Scientist: The target is a DUF5615 family PIN-like protein from the Terrabacteria group: MLRLLSDENFNGDIVRGLFLRQPDLDLVRVQDVGLRKVDDQAILDWAANNERILLTHDRATMPDFAYERLARGEQMAGLFVVNDRMPVRQVIDELLLLIDCSEQPEWKGVVLYLPL

The starting binder is this nanobody, numbered sequentially along its chain: QVQLVESGGGLVQPGGSLRLSCAASGSLSSYAAYGWYRQAPGKQRELVAHIIGDRITKYADSVKGRFTISRDNAKNTVYLQMNSLKPEDTAVYYCNERRRVTSGGYYELSSLYESWGQGTQVTVSS

This is the structural model for those sequences.
Amino acid sequence: MLRLLSDENFNGDIVRGLFLRQPDLDLVRVQDVGLRKVDDQAILDWAANNERILLTHDRATMPDFAYERLARGEQMAGLFVVNDRMPVRQVIDELLLLIDCSEQPEWKGVVLYLPL
Amino acid sequence: QVQLVESGGGLVQPGGSLRLSCAASGSLSSYAAYGWYRQAPGKQRELVAHIIGDRITKYADSVKGRFTISRDNAKNTVYLQMNSLKPEDTAVYYCNERRRVTSGGYYELSSLYESWGQGTQVTVSS
Repeated sequence: MLRLLSDENFNGDIVRGLFLRQPDLDLVRVQDVGLRKVDDQAILDWAANNERILLTHDRATMPDFAYERLARGEQMAGLFVVNDRMPVRQVIDELLLLIDCSEQPEWKGVVLYLPL
Repeated sequence: QVQLVESGGGLVQPGGSLRLSCAASGSLSSYAAYGWYRQAPGKQRELVAHIIGDRITKYADSVKGRFTISRDNAKNTVYLQMNSLKPEDTAVYYCNERRRVTSGGYYELSSLYESWGQGTQVTVSS
């Protein structure tokens, strides 16, 4: 089971659909842990300290911040960059595939783009 | 239920190579993971390699750089290329599929399901 964090602008329909399919999913939202309106670097830092893979639609700047952390030798549990134009059902299917068929340590220091 | 049949095992000398095949009874799914596991006598079954969907691969540390997993969707077959074989690679090798199965609508609860082949023996000995 992966440990996930969704950022503030991550599509709520995806999160809702994931929980309908997998009710015991270990996903928290940035807004639910007191990180509303916090900058991207602080979100990455919190995710690393809490060993959570970050889900984001921000392909413009979030990957650069993640790579900068890795270049400094800083930890990252993983980053999944989800194209915001993907059909919601396709995102849910691909995320469930990852949740079911991979282990948390596989994603340390990895930036993964969806669609797969 | 998909049926999986392994082949390609046998006796080989240390340093040799084998290619295992796992033939599926139906089309391979882009929403499944396919893996090779092995079990030596008196040991627990362990992951050797898996491919998640079409392109995400993972290998056990003991086989990295020596083994390669691949899939051929046109032939409904998953392969394990094993190079530089060692006596420690001696085991029964099993093919596995993991996928979600639902009996209802899309947004209903679904469960992970596993299918296993019968296994093929690999023996590395002089």

All structures and outcomes here come from computational predictions of the interface, not from measurements.

With the Y31H/R100Y variant, does the binder become less sticky toward the target?

Colleague: Yes, it is predicted to be less sticky. In CDR3, binder R100 forms a salt bridge with target D100 and a hydrogen bond with Q22. Tyrosine packs against target L96 and L97 and hydrogen-bonds to D100, but gives up both the charge pair and Q22. In CDR1, binder position 31 shifts from target D93 to Q90 and E94. The missing salt bridge is a plausible cause, though either substitution could contribute.

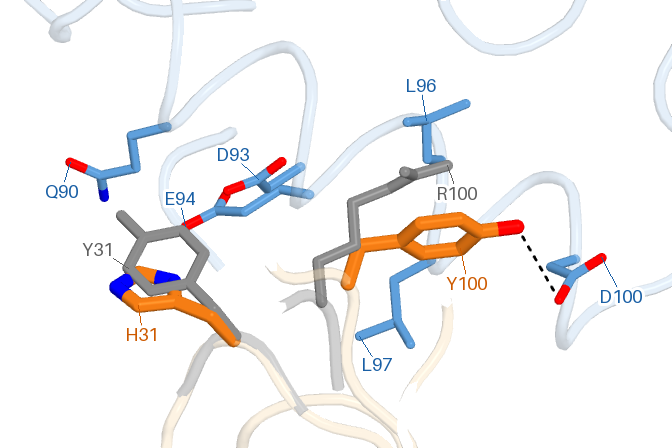
Y31H/R100Y, with the old binder laid onto the new pose, shows old side chains in gray, new ones in orange and target residues including D93, E94 and D100 in blue. Only one of the repeated predictions is pictured each time, with dashes for its possible hydrogen bonds; only those that persist from model to model count as bonds in the text.

Scientist: If Y106W/E108M were the only difference from the baseline, would binding remain the same?

Colleague: Yes, predicted binding stays about the same, so the baseline stands. At binder position 106 in CDR3, tryptophan keeps tyrosine's packing against target R89, I92 and D93, but loses its side-chain hydrogen bond to R21. Binder position 108 only grazes the target either way. Another large aromatic ring seems tolerable at 106.

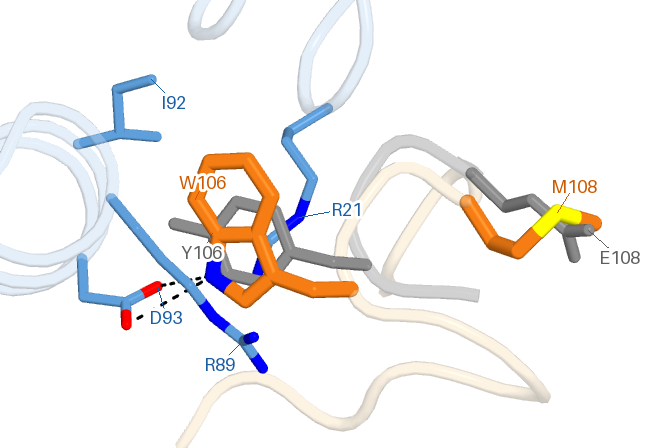
Y106W/E108M is shown with target R21, R89, I92 and D93.

Scientist: What's the likely effect of L109S/S111E?

Colleague: A predicted gain in binding, making this the new baseline. Binder S109 still rests against target P23, as leucine does, and adds a backbone-to-backbone hydrogen bond with L20. Binder Y107 also reaches target R89, while position 111 has no lasting contact before or after. The pair may help CDR3 settle against the target.

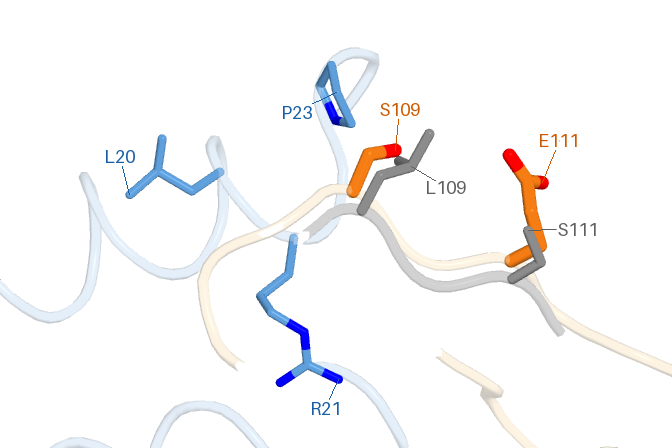
L109S/S111E is shown with target L20, R21 and P23.

Scientist: Does Y31F/E108D make the binder less sticky?

Colleague: Yes, far less sticky in the prediction. Binder F31 still lies against target D93, and binder D108 gains a backbone hydrogen bond to target R21. However, binder Y106 loses its packing on target R21 and its side-chain hydrogen bonds to R21 and D93. The substituted residues' own contacts don't explain so large a drop, so the harm may be indirect.

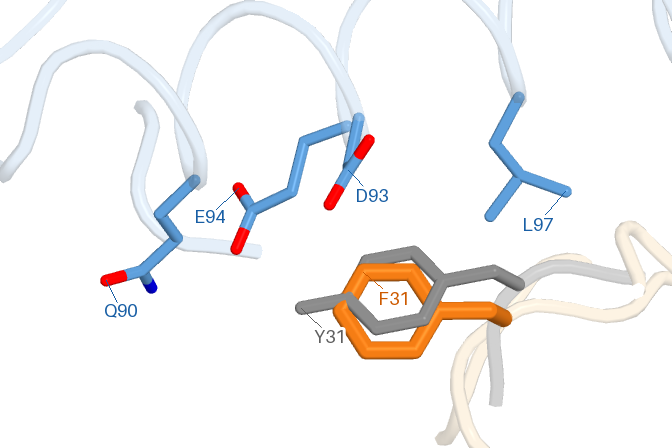
Y31F is shown with target Q90, D93, E94 and L97.

Scientist: With I52L/Y106D as the only difference, would binding hold steady?

Colleague: No, it is predicted to fall sharply, and no reliable bound arrangement emerges. In the baseline, binder I52 in CDR2 sits against target L97, C101 and S102. Leucine branches differently, while aspartate at binder position 106 removes a ring and could put a negative charge near target D93. Either might be disruptive.

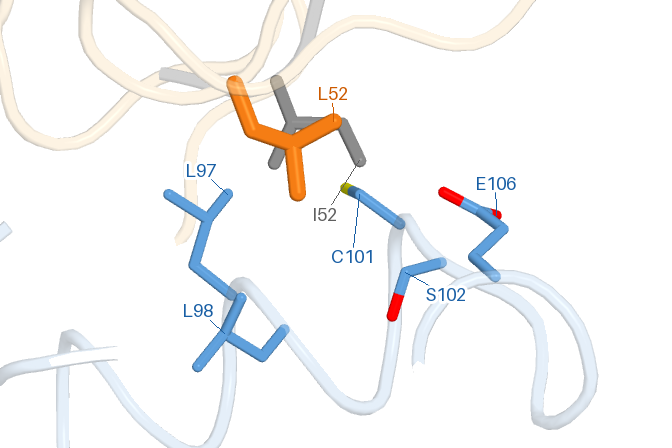
I52L is shown with target L97, L98, C101, S102 and E106.

Scientist: What should I expect from A32Y/I52V?

Colleague: A large predicted loss, again with the binder's placement uncertain. Binder A32 only brushes target L97, and there may be no room there for tyrosine. Valine shortens the binder side chain that covers target L97, C101 and S102. Crowding and lost packing are both possible, but there are no dependable new contacts to decide between them.

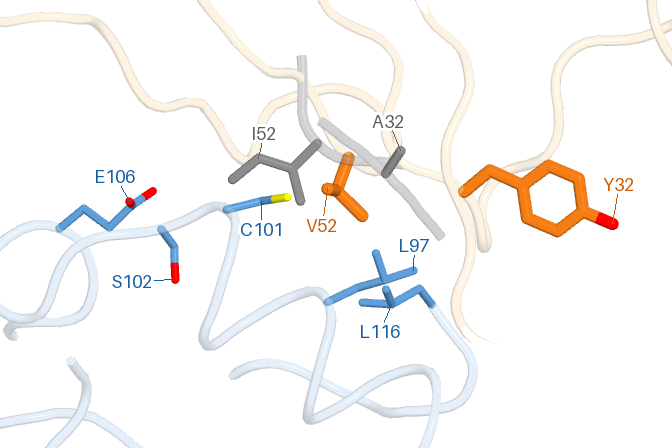
A32Y/I52V is shown with target L97, C101, S102, E106 and L116.

Scientist: Is the K58F/E108Y variant less sticky?

Colleague: No, it is predicted to be stickier, and it becomes the baseline. In CDR2, binder K58 has a salt bridge with target E106. Phenylalanine gives that up but packs against both E106 and W107, suggesting that a nonpolar ring suits the surface beside this tryptophan. Binder Y108 makes no stable contact, yet CDR3 changes too: T102 gains a hydrogen bond to target R21, while binder Y106 loses its bonds to that arginine and its packing on target D93. Neither substitution can take sole credit.

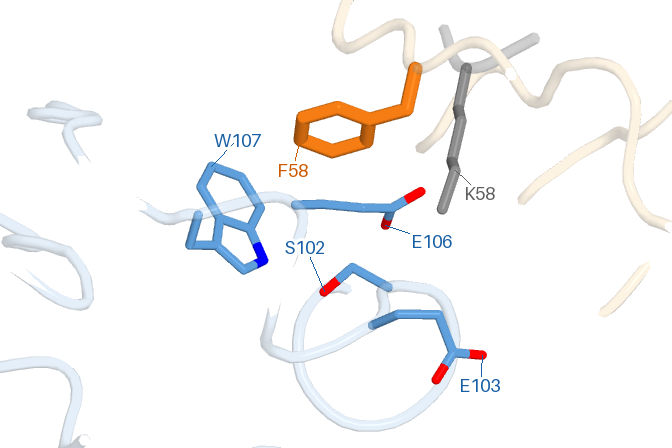
K58F is shown with target S102, E103, E106 and W107.

Scientist: If only Y31R/L112F changed, would binding stay the same?

Colleague: No, computed binding decreases. Binder Y31 rests on target D93, and binder L112 on target D100. Arginine merely skims the helix, despite the acidic target D93 and E94 nearby, and phenylalanine finds no steady partner. Losing both packing contacts probably outweighs any charge attraction.

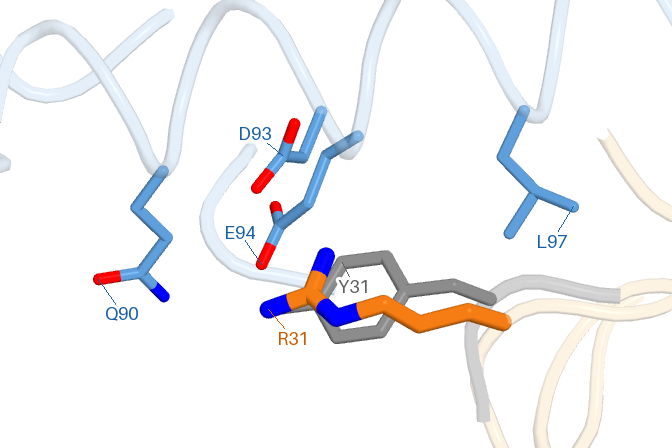
Y31R is shown with target Q90, D93, E94 and L97.

Scientist: What's the likely effect of A33V/G53S?

Colleague: A large loss in predicted binding. Binder V33 adds target L97 to alanine's contact with C101, and binder S53 reaches target L116. But binder I52 shifts from target L97 and C101 toward L98 and W107, and binder Y31 leaves target D93. Extra bulk at these small positions may displace useful neighbours.

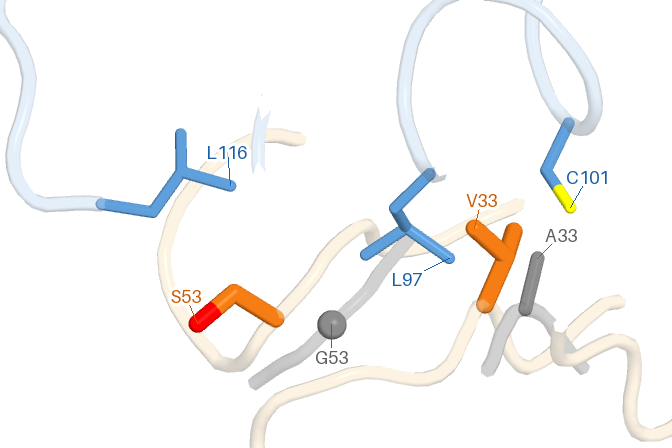
A33V/G53S is shown with target L97, C101 and L116.

Scientist: Does the binder become less sticky with S30Q/Y106R?

Colleague: Yes, less sticky as modelled. Binder position 30 hardly meets target L97 in either form. Binder Y106 leans on target R21 in this baseline, whereas arginine holds no contact, perhaps because the positive charges repel. The hydrogen bond from binder T102 to target R21 also disappears.

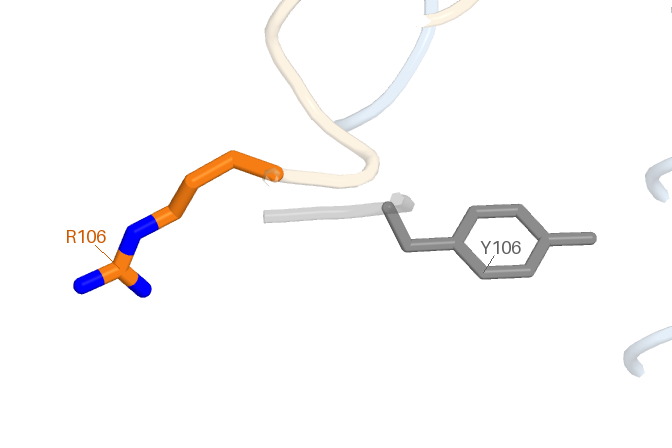
Y106R is shown with the old binder laid onto the new pose and no target residue close enough to draw.

Scientist: Would binding be unchanged with just R98F/R100Y?

Colleague: No, it is expected to drop steeply, with no trustworthy pose. In the baseline, binder R98 packs against target C101, while binder R100 links target Q22, D100 and the R21 backbone. These aromatic replacements remove two positive charges beside an acidic stretch of the target, which may explain the loss.

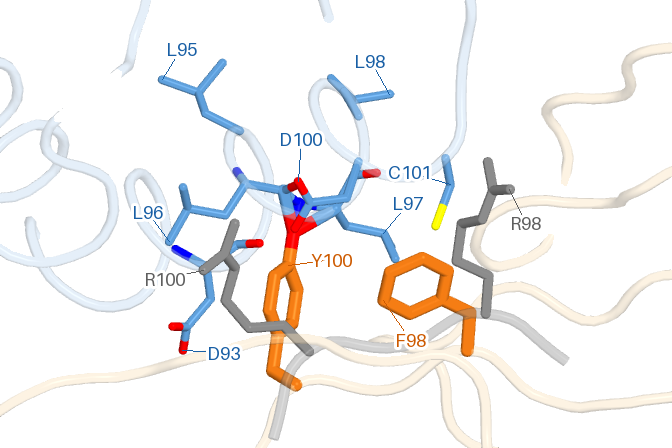
R98F/R100Y is shown with target residues including L96, L97, D100 and C101.

Scientist: How is Y31N/I56V likely to fare?

Colleague: The prediction is a loss in binding. Binder N31 only grazes target D93, where tyrosine packs. In CDR2, binder V56 keeps isoleucine's contacts with target W107 and L112 but no longer reaches L116. Binder I52 also loses target C101 and S102. Both replacements are smaller, so they may fill the interface less well.

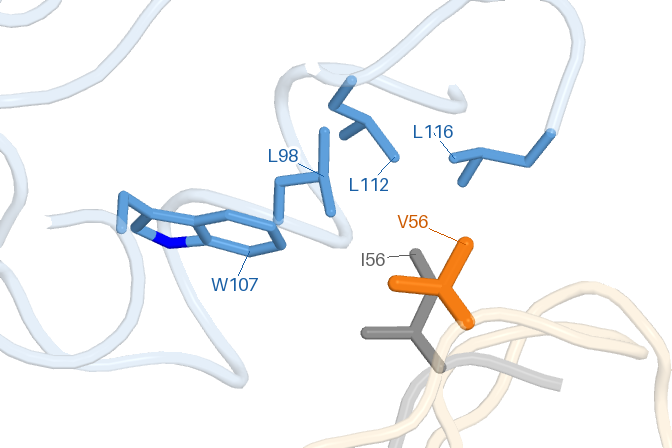
I56V is shown with target L98, W107, L112 and L116.

Scientist: With Y108G/S110A, does the binder become less sticky?

Colleague: No, it is predicted to be stickier, and both substitutions join the baseline. Their own contacts hardly change: binder position 108 has no steady partner, and 110 just brushes target R21. Binder Y106, however, regains its hydrogen bonds to target R21 and its packing on D93, as binder T102 releases that arginine. Glycine's flexibility may help the loop seat its tyrosine, though alanine could contribute too.

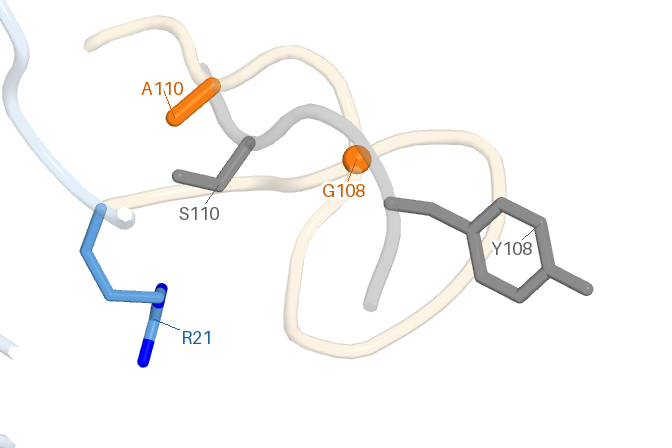
Y108G/S110A is shown with target R21.

Scientist: If R100Y/A110F were the only difference, would binding remain the same?

Colleague: No, modelled binding decreases. Binder Y100 hydrogen-bonds to target D100 and the L96 backbone, but lacks arginine's salt bridge and its bonds to target R21 and Q22. Binder F110 now packs against target R21 and D93, while binder Y106 loses its hold on target R21. The new phenylalanine may compete with it for that spot.

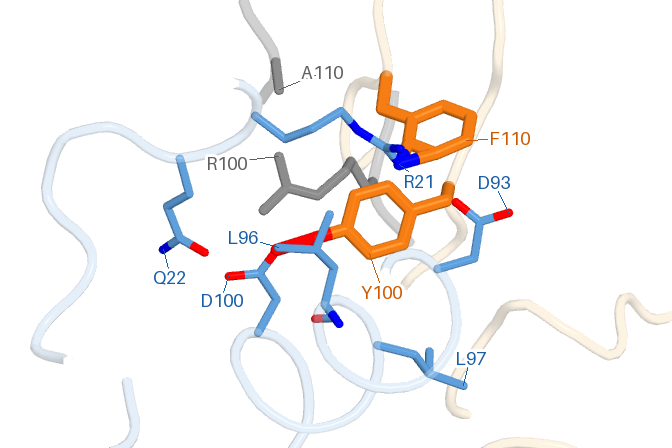
R100Y/A110F is shown with target R21, Q22, D93, L96, L97 and D100.

Scientist: What's the likely effect of F58S/R100L?

Colleague: A large predicted loss. Binder S58 hydrogen-bonds to target E106 but lacks the ring's contact with W107. Binder L100 lies against target L96 and L97 but cannot replace arginine's salt bridge or hydrogen bonds. Binder Y106 also loses its bonds to target R21. Weakening CDR2 and CDR3 together may account for the size of the drop.

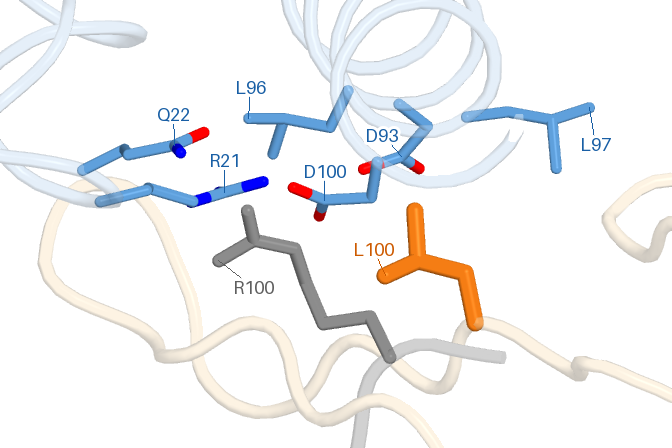
R100L is shown with target R21, Q22, D93, L96, L97 and D100.

Scientist: Which design is best overall?

Colleague: The one carrying K58F/E108G/L109S/S110A/S111E relative to the start. It is predicted to bind far better than the starting design, with a confidently modelled interface: QVQLVESGGGLVQPGGSLRLSCAASGSLSSYAAYGWYRQAPGKQRELVAHIIGDRITFYADSVKGRFTISRDNAKNTVYLQMNSLKPEDTAVYYCNERRRVTSGGYYGSAELYESWGQGTQVTVSS

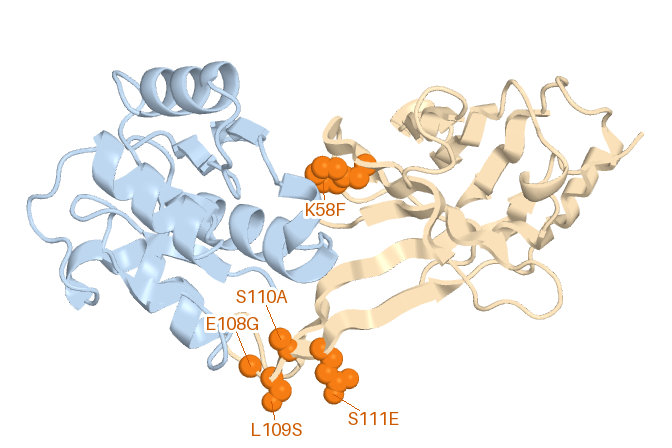
The whole final complex shows the target in pale blue, the binder in pale orange and side chains that differ from the start as orange spheres.

Scientist: What does this target want from a binder?

Colleague: The predictions favor nonpolar packing from CDR2: binder I52 against target L97 and C101, binder I56 against target W107, L112 and L116, and binder F58 against target E106 and W107. In CDR3, they favor arginine at 100 to pair with target D100 and Q22, and a large aromatic at 106 beside target R21, R89 and D93. Binder Y31, R98 and L112 supply further packing, and small residues at 108 to 110 appear to suit the loop.

Variants that replace binder Y31 or R100, put a charge at 106, alter I52, or enlarge A32, A33 or G53 all have weaker predicted binding. Because the substitutions come in pairs, each single-position preference remains an inference.